Reshaping a nanobody against acetyltransferase Pat

A glutamate on a helix of the bacterial acetyltransferase Pat stands out as a charged point in a site rich in prolines, alanines and aromatic rings. Pat is the target here, and the binder is a 118-residue nanobody. All structures and binding changes described come from computer prediction, and none has been measured.

Target sequence: MLAARIEMMQQMPIFGAIGAEAIEFLLAPAPLVTVRGGDFFFREGDPAASMFVLETGHVTVSKSWQGHELLLRRFAPGDCFGEMALLDLFPRSASVRADEDCDAIELTPENLYRLFERDAEQFALIQMNIGREMSRRLRATDELLFRARMGETLEAPQRIARAS

Starting nanobody, numbered sequentially along the chain: QVQLVETGGGLVQAGGSLRLSCATSGFTISNKLSGWYRQAPGKERELVASIYFLDMTYYADSVKGRFTISRDNAKNTISLEMNSLKPDDTAVYYCNIVLKGRPGETNWGQGTQVTVSS

Computed backbone of the complex, before any changes:
């Protein structure tokens, strides 16, 4: 069961090309956290101590504006979130709530530093995987921003001219 | 038993200094995210400063350059040196520690009042 679980984790983007020994090493000190449906992994403004890799369940990312919740995105098994905490110490920029019971791997800067001490190549590969996920999310955010700016522009005379 | 006790608050004139201290017991603070928050009446609690693994630090823009957070792992204490205090710094100050394995949970002290008169 452990071997099958590790093989499943190796299918996740964050663990691409990561060896079984490295995954076992990361799991040993705190292999899983569980968050019940309706509860939060963290809230906007919380101290940002760790990232999470979702193993089971789904989560919703939201921000609060003037008492209203704005849903930004959802994550599914294999996705990671909270990853910017490993690169900076800024407070959580959004809330993440479990939509159902979730299991996730919690990774801290210390967890990754211990891996670096043991196997710097595997550490570098995980960092590259995190970077790729951040790059994909930045490109998606840029596209959303572009569409939002086009929506503002197309509500002006230019939009009327195109429709006609 | 996790306990956090803040001390060092008080009344001070604008431009003055205070040093807050947070004594912790029931756990070690090495490599845990530790921080100081503040809450003024009618406002939400806000992060003031934090310190984490390898002594990496964060400061809110409103206090950057005036406040310094530090940690003594041997004494299990977290300190906040506050200089050039302003009336807007008036609040109850809380320390907290983030424990791994319980996402979304933080540990709060009782708080210490800081009042800055103009």
């Amino acid at each position: 069961m452990l071997a099958a679980r590790i093989e499943m984790m190796q299918q996740m983007p964050i663990f691409g090309a990561i060896g079984a020994e490295a995954i076992e090493f990361l799991l040993a000190p705190a292999p899983l956290v569980t968050v019940r449906g309706g509860d939060f992994f963290f809230r906007e403004g919380d101290p940002a101590a760790s990232m999470f890799v979702l193993e089971t369940g789904h989560v919703t990312v939201s921000k609060s504006w003037q008492g209203h919740e704005l849903l930004l995105r959802r994550f599914a098994p294999g996705d990671c979130f909270g990853e910017m905490a490993l690169l900076d110490l800024f407070p959580r920029s959004a809330s993440v709530r479990a939509d159902e019971d979730c299991d996730a791997i919690e990774l801290t800067p210390e967890n990754l530093y211990r891996l670096f001490e043991r196997d710097a190549e595997q550490f570098a590969l995980i960092q590259m995987n995190i970077g790729r996920e951040m790059s994909r999310r930045l490109r998606a955010t840029d596209e959303l921003l572009f569409r939002a700016r086009m929506g503002e522009t197309l509500e002006a005379p230019q939009r009327i001219a195109r429709a006609s | 038993q996790v306990q956090l006790v803040e001390t060092g608050g008080g009344l001070v004139q604008a431009g003055g200094s205070l040093r807050l201290s947070c004594a912790t017991s029931g756990f070690t603070i090495s490599n845990k995210l530790s921080g100081w928050y503040r809450q003024a009446p009618g406002k939400e609690r806000e992060l003031v400063a934090s310190i984490y693994f390898l002594d990496m630090t964060y400061y809110a823009d409103s206090v950057k350059g005036r406040f310094t957070i530090s940690r003594d792992n041997a004494k299990n204490t977290i300190s906040l040196e506050m200089n050039s205090l302003k009336p807007d710094d008036t609040a109850v100050y809380y320390c907290n520690i983030v424990l791994k394995g319980r996402p979304g949970e933080t540990n709060w002290g009782q708080g210490t009042q800081v009042t800055v008169s103009s």

That glutamate is the target's E110, which the binder's N31 hydrogen-bonds to at the start. The binder's CDR2 lies across the same helix and nearby loops, while CDR3 reaches a set of strands. Each candidate is built from the best design so far, called the parent, and compared with it.

The first candidate changes Y to F at position 52 and F to I at position 53, both in CDR2, and is predicted to bind much less tightly than the parent. The binder's Y52 hydrogen-bonds to the backbone of target A49 and rests against A49, L89 and P109, while F53 covers target P109, E110 and Y113. The candidate has no reliable pose, but losing a hydroxyl and a neighboring ring together could explain the drop.

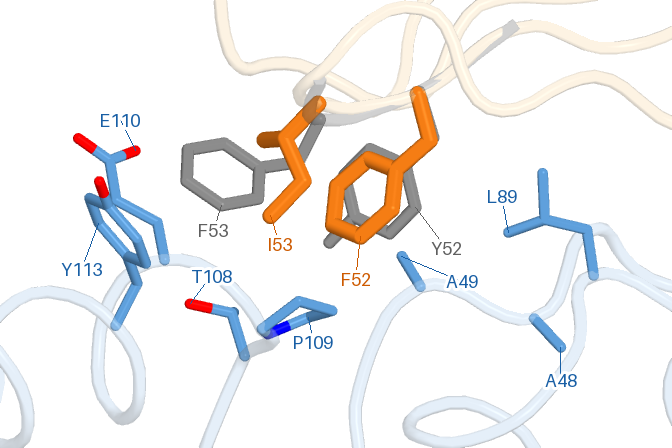
Y to F at 52 and F to I at 53, laid onto the parent's pose near target A49, P109 and Y113, with old side chains gray, new ones orange and target residues blue. These views use one predicted model apiece and draw its polar contacts as dashes; a bond that most other predictions lack is treated as absent in the text.

Replacing G with A at position 101 and G with R at position 104 has an unfavorable predicted effect on binding. These CDR3 glycines make backbone hydrogen bonds, G101 with target E106 and G104 with target F41. The new placement is uncertain. Glycine allows bends that other residues resist, so side chains may distort this loop.

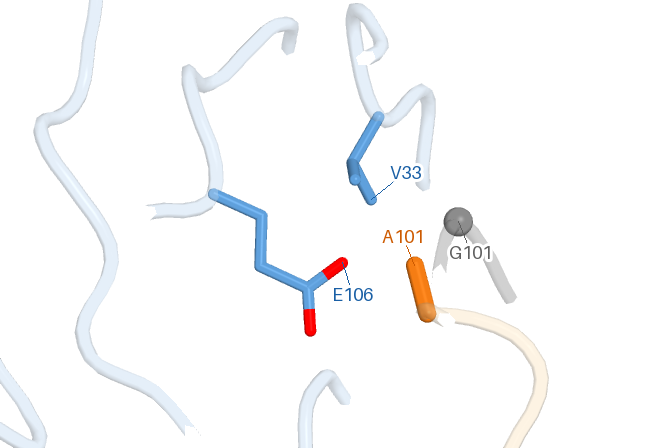
G to A at 101, with target V33 and E106.

S to E at position 50, with Y to R at position 52, greatly weakens modelled binding. In the parent's CDR2, S50 only grazes target L89, which Y52 also contacts. No dependable pose emerges, though two charged side chains seem poorly suited to such a nonpolar patch.

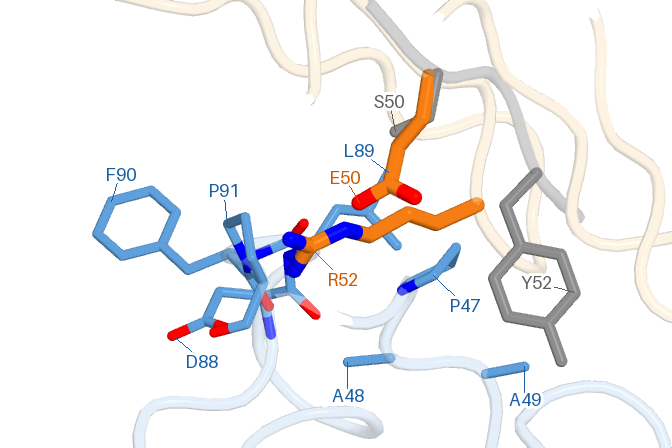
S to E at 50 and Y to R at 52, overlaid on the parent's pose near target A49 and L89.

N to F at position 31 in CDR1, with Y to M at position 52, is expected to make a far looser binder. Phenylalanine cannot reproduce the hydrogen bond from N31 to target E110, and methionine lacks the tyrosine hydroxyl. Either loss could matter, and the model cannot place this candidate with confidence.

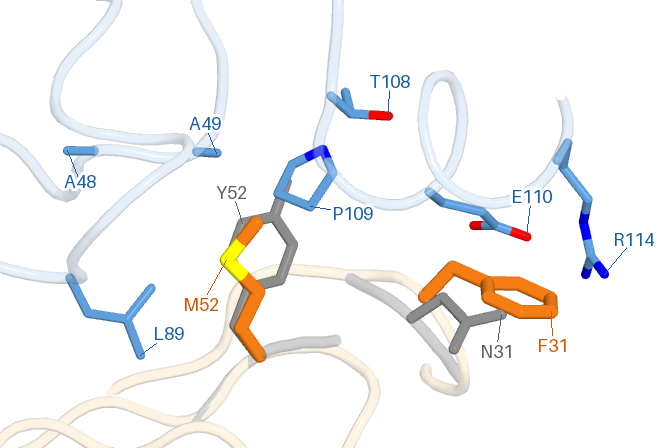
N to F at 31 and Y to M at 52, overlaid on the parent's pose near target A49 and E110.

The candidate with F to V at position 53 and G to V at position 104 is predicted to bind less tightly than the parent. Its pose is unresolved. Valine is probably too short to cover the target's helix as F53 does, and its branching may hinder the backbone pairing with target F41.

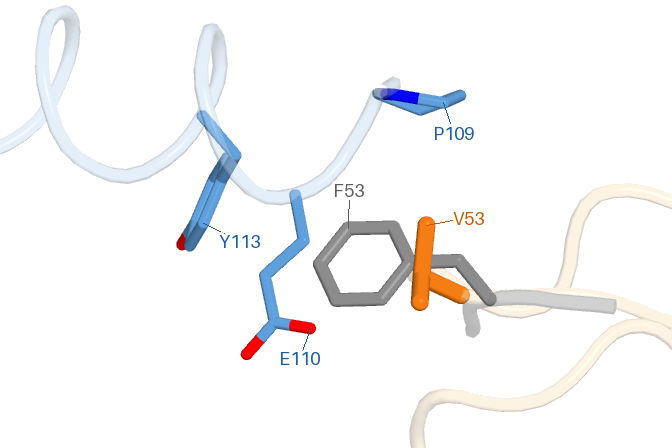
F to V at 53, with target P109, E110 and Y113.

For K to D at position 32 and V to M at position 98, the computed effect on binding is favorable. Position 32, in CDR1, makes no lasting contact before or after. In CDR3, V98 touches target P47 and A49, whereas M98 touches only P47, and the binder's K100 gives up contacts with target A30 and N111. Flexible methionine may fit the proline better, but the contacts do not explain the gain. Both replacements enter the new parent.

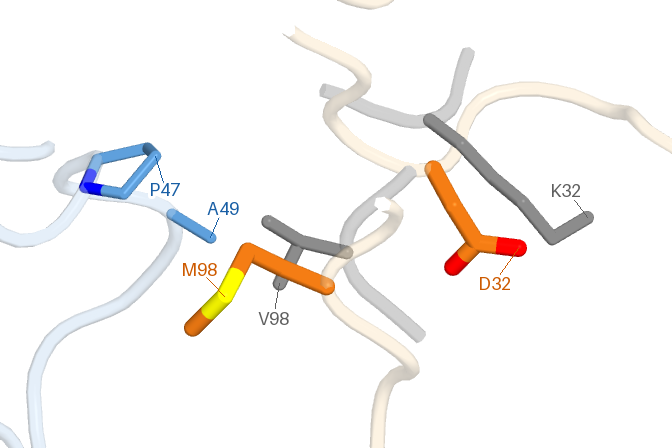
V to M at 98 and K to D at 32, with target P47 and A49.

Y to I at position 52, with G to K at position 104, sharply weakens predicted binding. No trustworthy pose is found. Isoleucine offers neither a ring nor a hydrogen bond to target A49, and lysine may disturb the loop where it meets target F41.

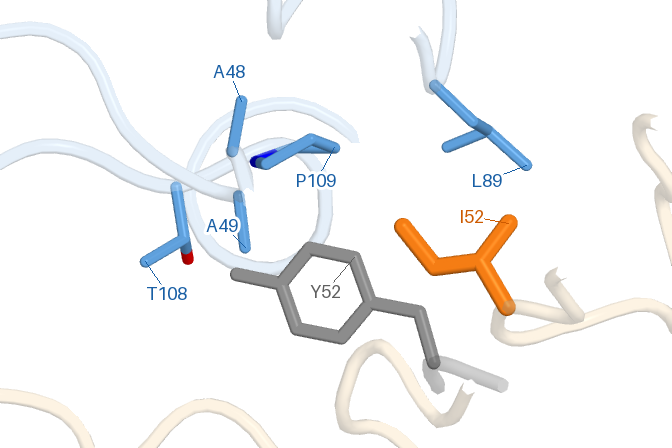
Y to I at 52, with target A49, L89 and P109.

L to G at position 33 and S to I at position 50 are expected to leave the nanobody a much looser binder. The parent's L33, in CDR1, lies against target P47, A48 and A49. Glycine removes that nonpolar cover, and isoleucine may crowd the space by target L89, though the candidate's position is too uncertain to confirm this.

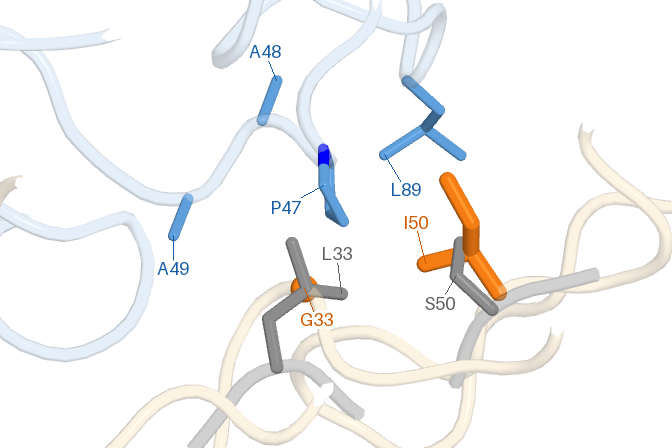
L to G at 33 and S to I at 50, with target P47, A48, A49 and L89.

With S to T at position 34 and N to L at position 96, the candidate is predicted to bind more tightly than the parent. Position 34, in CDR1, has no steady contact either way. In CDR3, N96 just brushes target P47, while L96 packs against it. The binder's framework L47 takes over from Y37 on that proline, and L33 leaves target A48. Leucine plausibly suits the nonpolar ring better than an amide does, although threonine may also contribute. The pair is carried forward in the new parent.

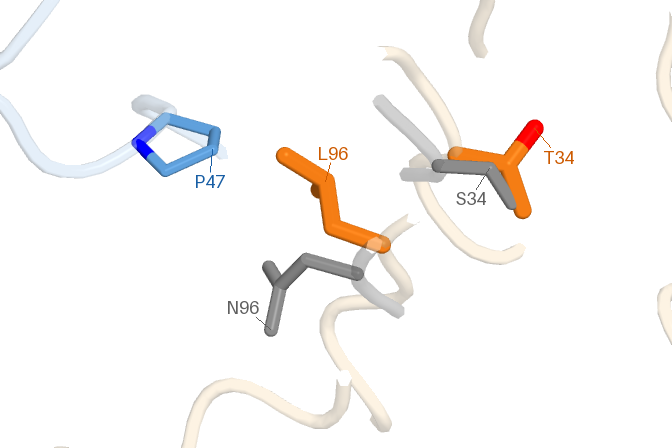
N to L at 96 and S to T at 34, with target P47.

K to N at position 100, with G to T at position 101, has a strongly unfavorable predicted effect. In this parent's CDR3, K100 rests on target T108 and forms a salt bridge with E110. Asparagine is shorter and uncharged, and threonine may strain the backbone that bonds to target E106. These are inferences, since no firm pose results.

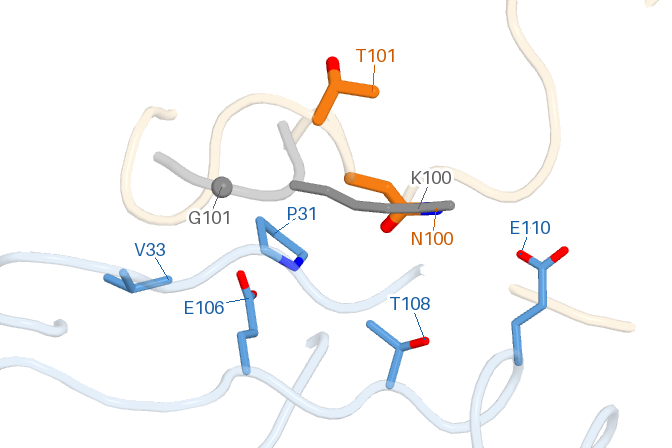
K to N at 100 and G to T at 101, with target E106, T108 and E110.

F to H at position 53 and M to F at position 98 weaken computed binding by a wide margin. H53 keeps target Y113 but loses P109 and E110. F98 contacts target A49 instead of P47, which the binder's Y37 touches again. The smaller, more polar histidine seems to cover the helix poorly, and the rigid ring at 98 may share the blame.

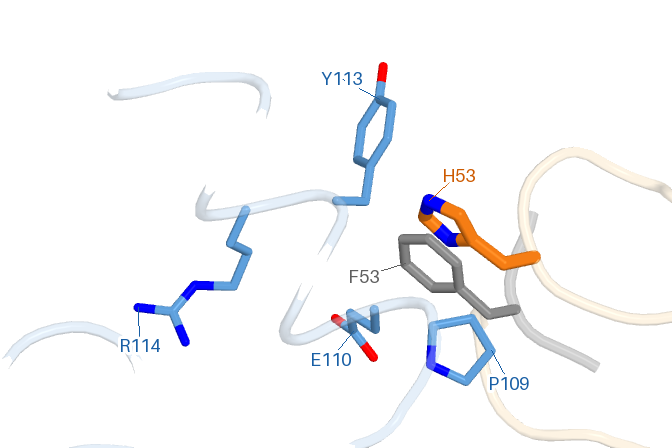
F to H at 53, with target P109, E110 and Y113.

Y to N at position 58 in CDR2, with G to S at position 104, is expected to give a far looser binder. Y58 spreads over target L89, F90 and P91, whereas N58 packs only on F90 and hydrogen-bonds to the backbone of D88 and L89. S104 bonds to target E106 in place of F41, while the binder's G101 loses E106 and K100 loses T108. The new hydrogen bonds apparently cannot repay the lost packing and backbone pairing.

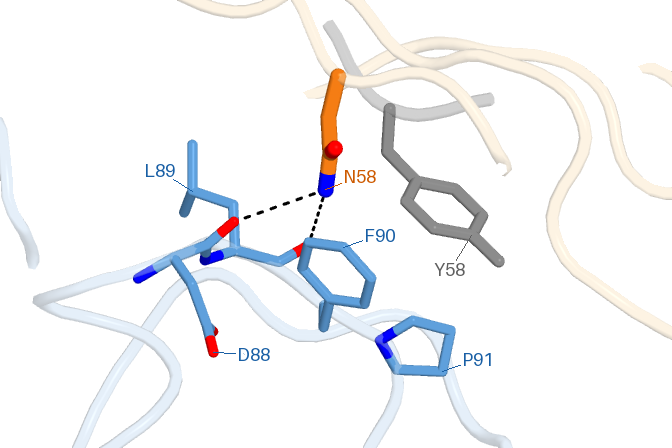
Y to N at 58, with target D88, L89, F90 and P91.

The candidate carrying Y to R at position 52 and Y to F at position 58 is predicted to bind less tightly than the parent. F58 keeps the tyrosine's contacts with target L89, F90 and P91. R52 still touches L89 and bonds to the backbone of target A48 and A85, but loses A49 and P109. That points to position 52 as the likelier cause, without isolating it.

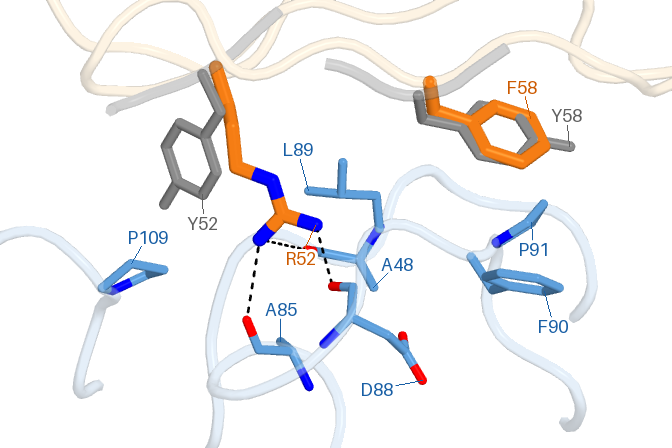
Y to R at 52 and Y to F at 58, with target A48, A85, L89, F90 and P91.

L to Y at position 54 and G to L at position 101 are together highly unfavorable for modelled binding. The parent's L54, in CDR2, leans on target Y113, and G101 lies close enough to bond to target E106. The added bulk may not fit in one place or both, but the pose remains undetermined.

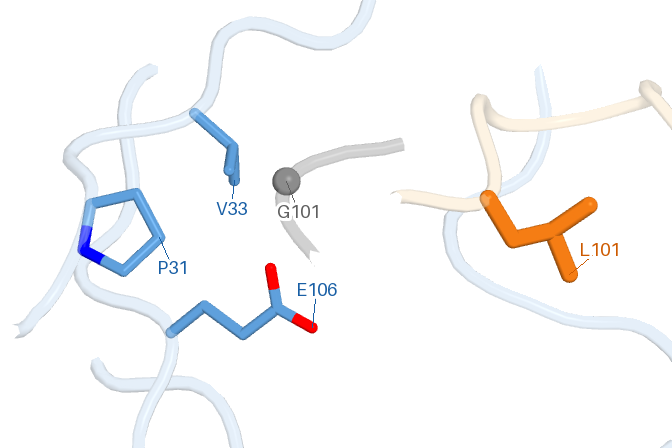
G to L at 101, overlaid on the parent's pose near target V33 and E106.

F to T at position 53, with L to I at position 54, greatly weakens predicted binding. Both parent residues touch target Y113, and neither new one holds a steady contact. The binder's Y52 also loses target L89 and its hydrogen bond to A49. Side chains that branch near the backbone may fail to reach the helix and unsettle their neighbor.

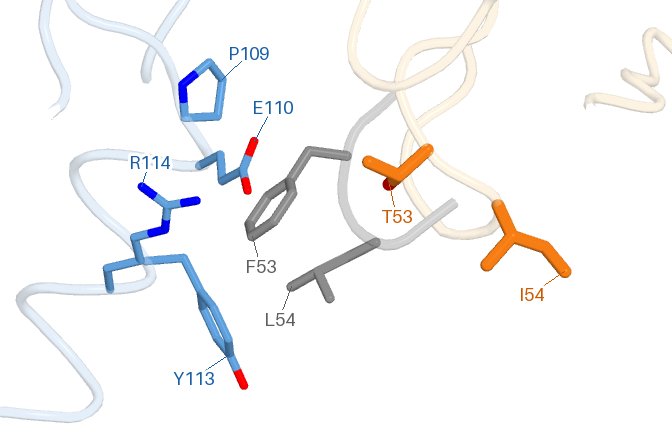
F to T at 53 and L to I at 54, with target P109, E110 and Y113.

The best design overall combines K to D at 32, S to T at 34, N to L at 96 and V to M at 98. It is predicted to bind far better than the starting nanobody, with moderate confidence in the modelled interface.

Final sequence: QVQLVETGGGLVQAGGSLRLSCATSGFTISNDLTGWYRQAPGKERELVASIYFLDMTYYADSVKGRFTISRDNAKNTISLEMNSLKPDDTAVYYCLIMLKGRPGETNWGQGTQVTVSS

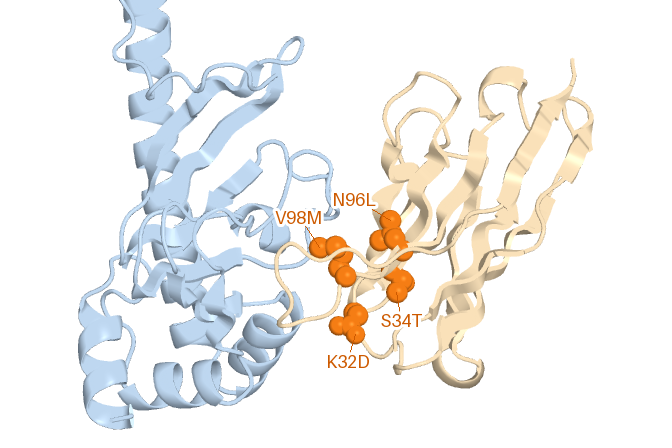
The final complex, with the target pale blue, the binder pale orange and side chains that differ from the start as orange spheres.

Against this target, the predictions favor nonpolar side chains around its P47, supplied by the binder's L33, L47, L96 and M98. They favor tyrosine at binder position 52 to bond with the backbone of target A49, phenylalanine at 53 and leucine at 54 against the helix bearing Y113, and an aromatic ring at 58 over target L89, F90 and P91. Target E110 is served by a hydrogen bond from N31 and a positive charge from K100. In CDR3, glycines at 101 and 104 pair with target E106 and F41, flanking P103, which sits on target V33, V35, F41 and F52.

The predictions disfavor adding side chains at those glycines, replacing the binder's Y52, shrinking F53 or trading broad nonpolar contact for polar groups. Because every replacement comes paired with another, these preferences are strongest where they recur, at binder positions 52, 53, 101 and 104.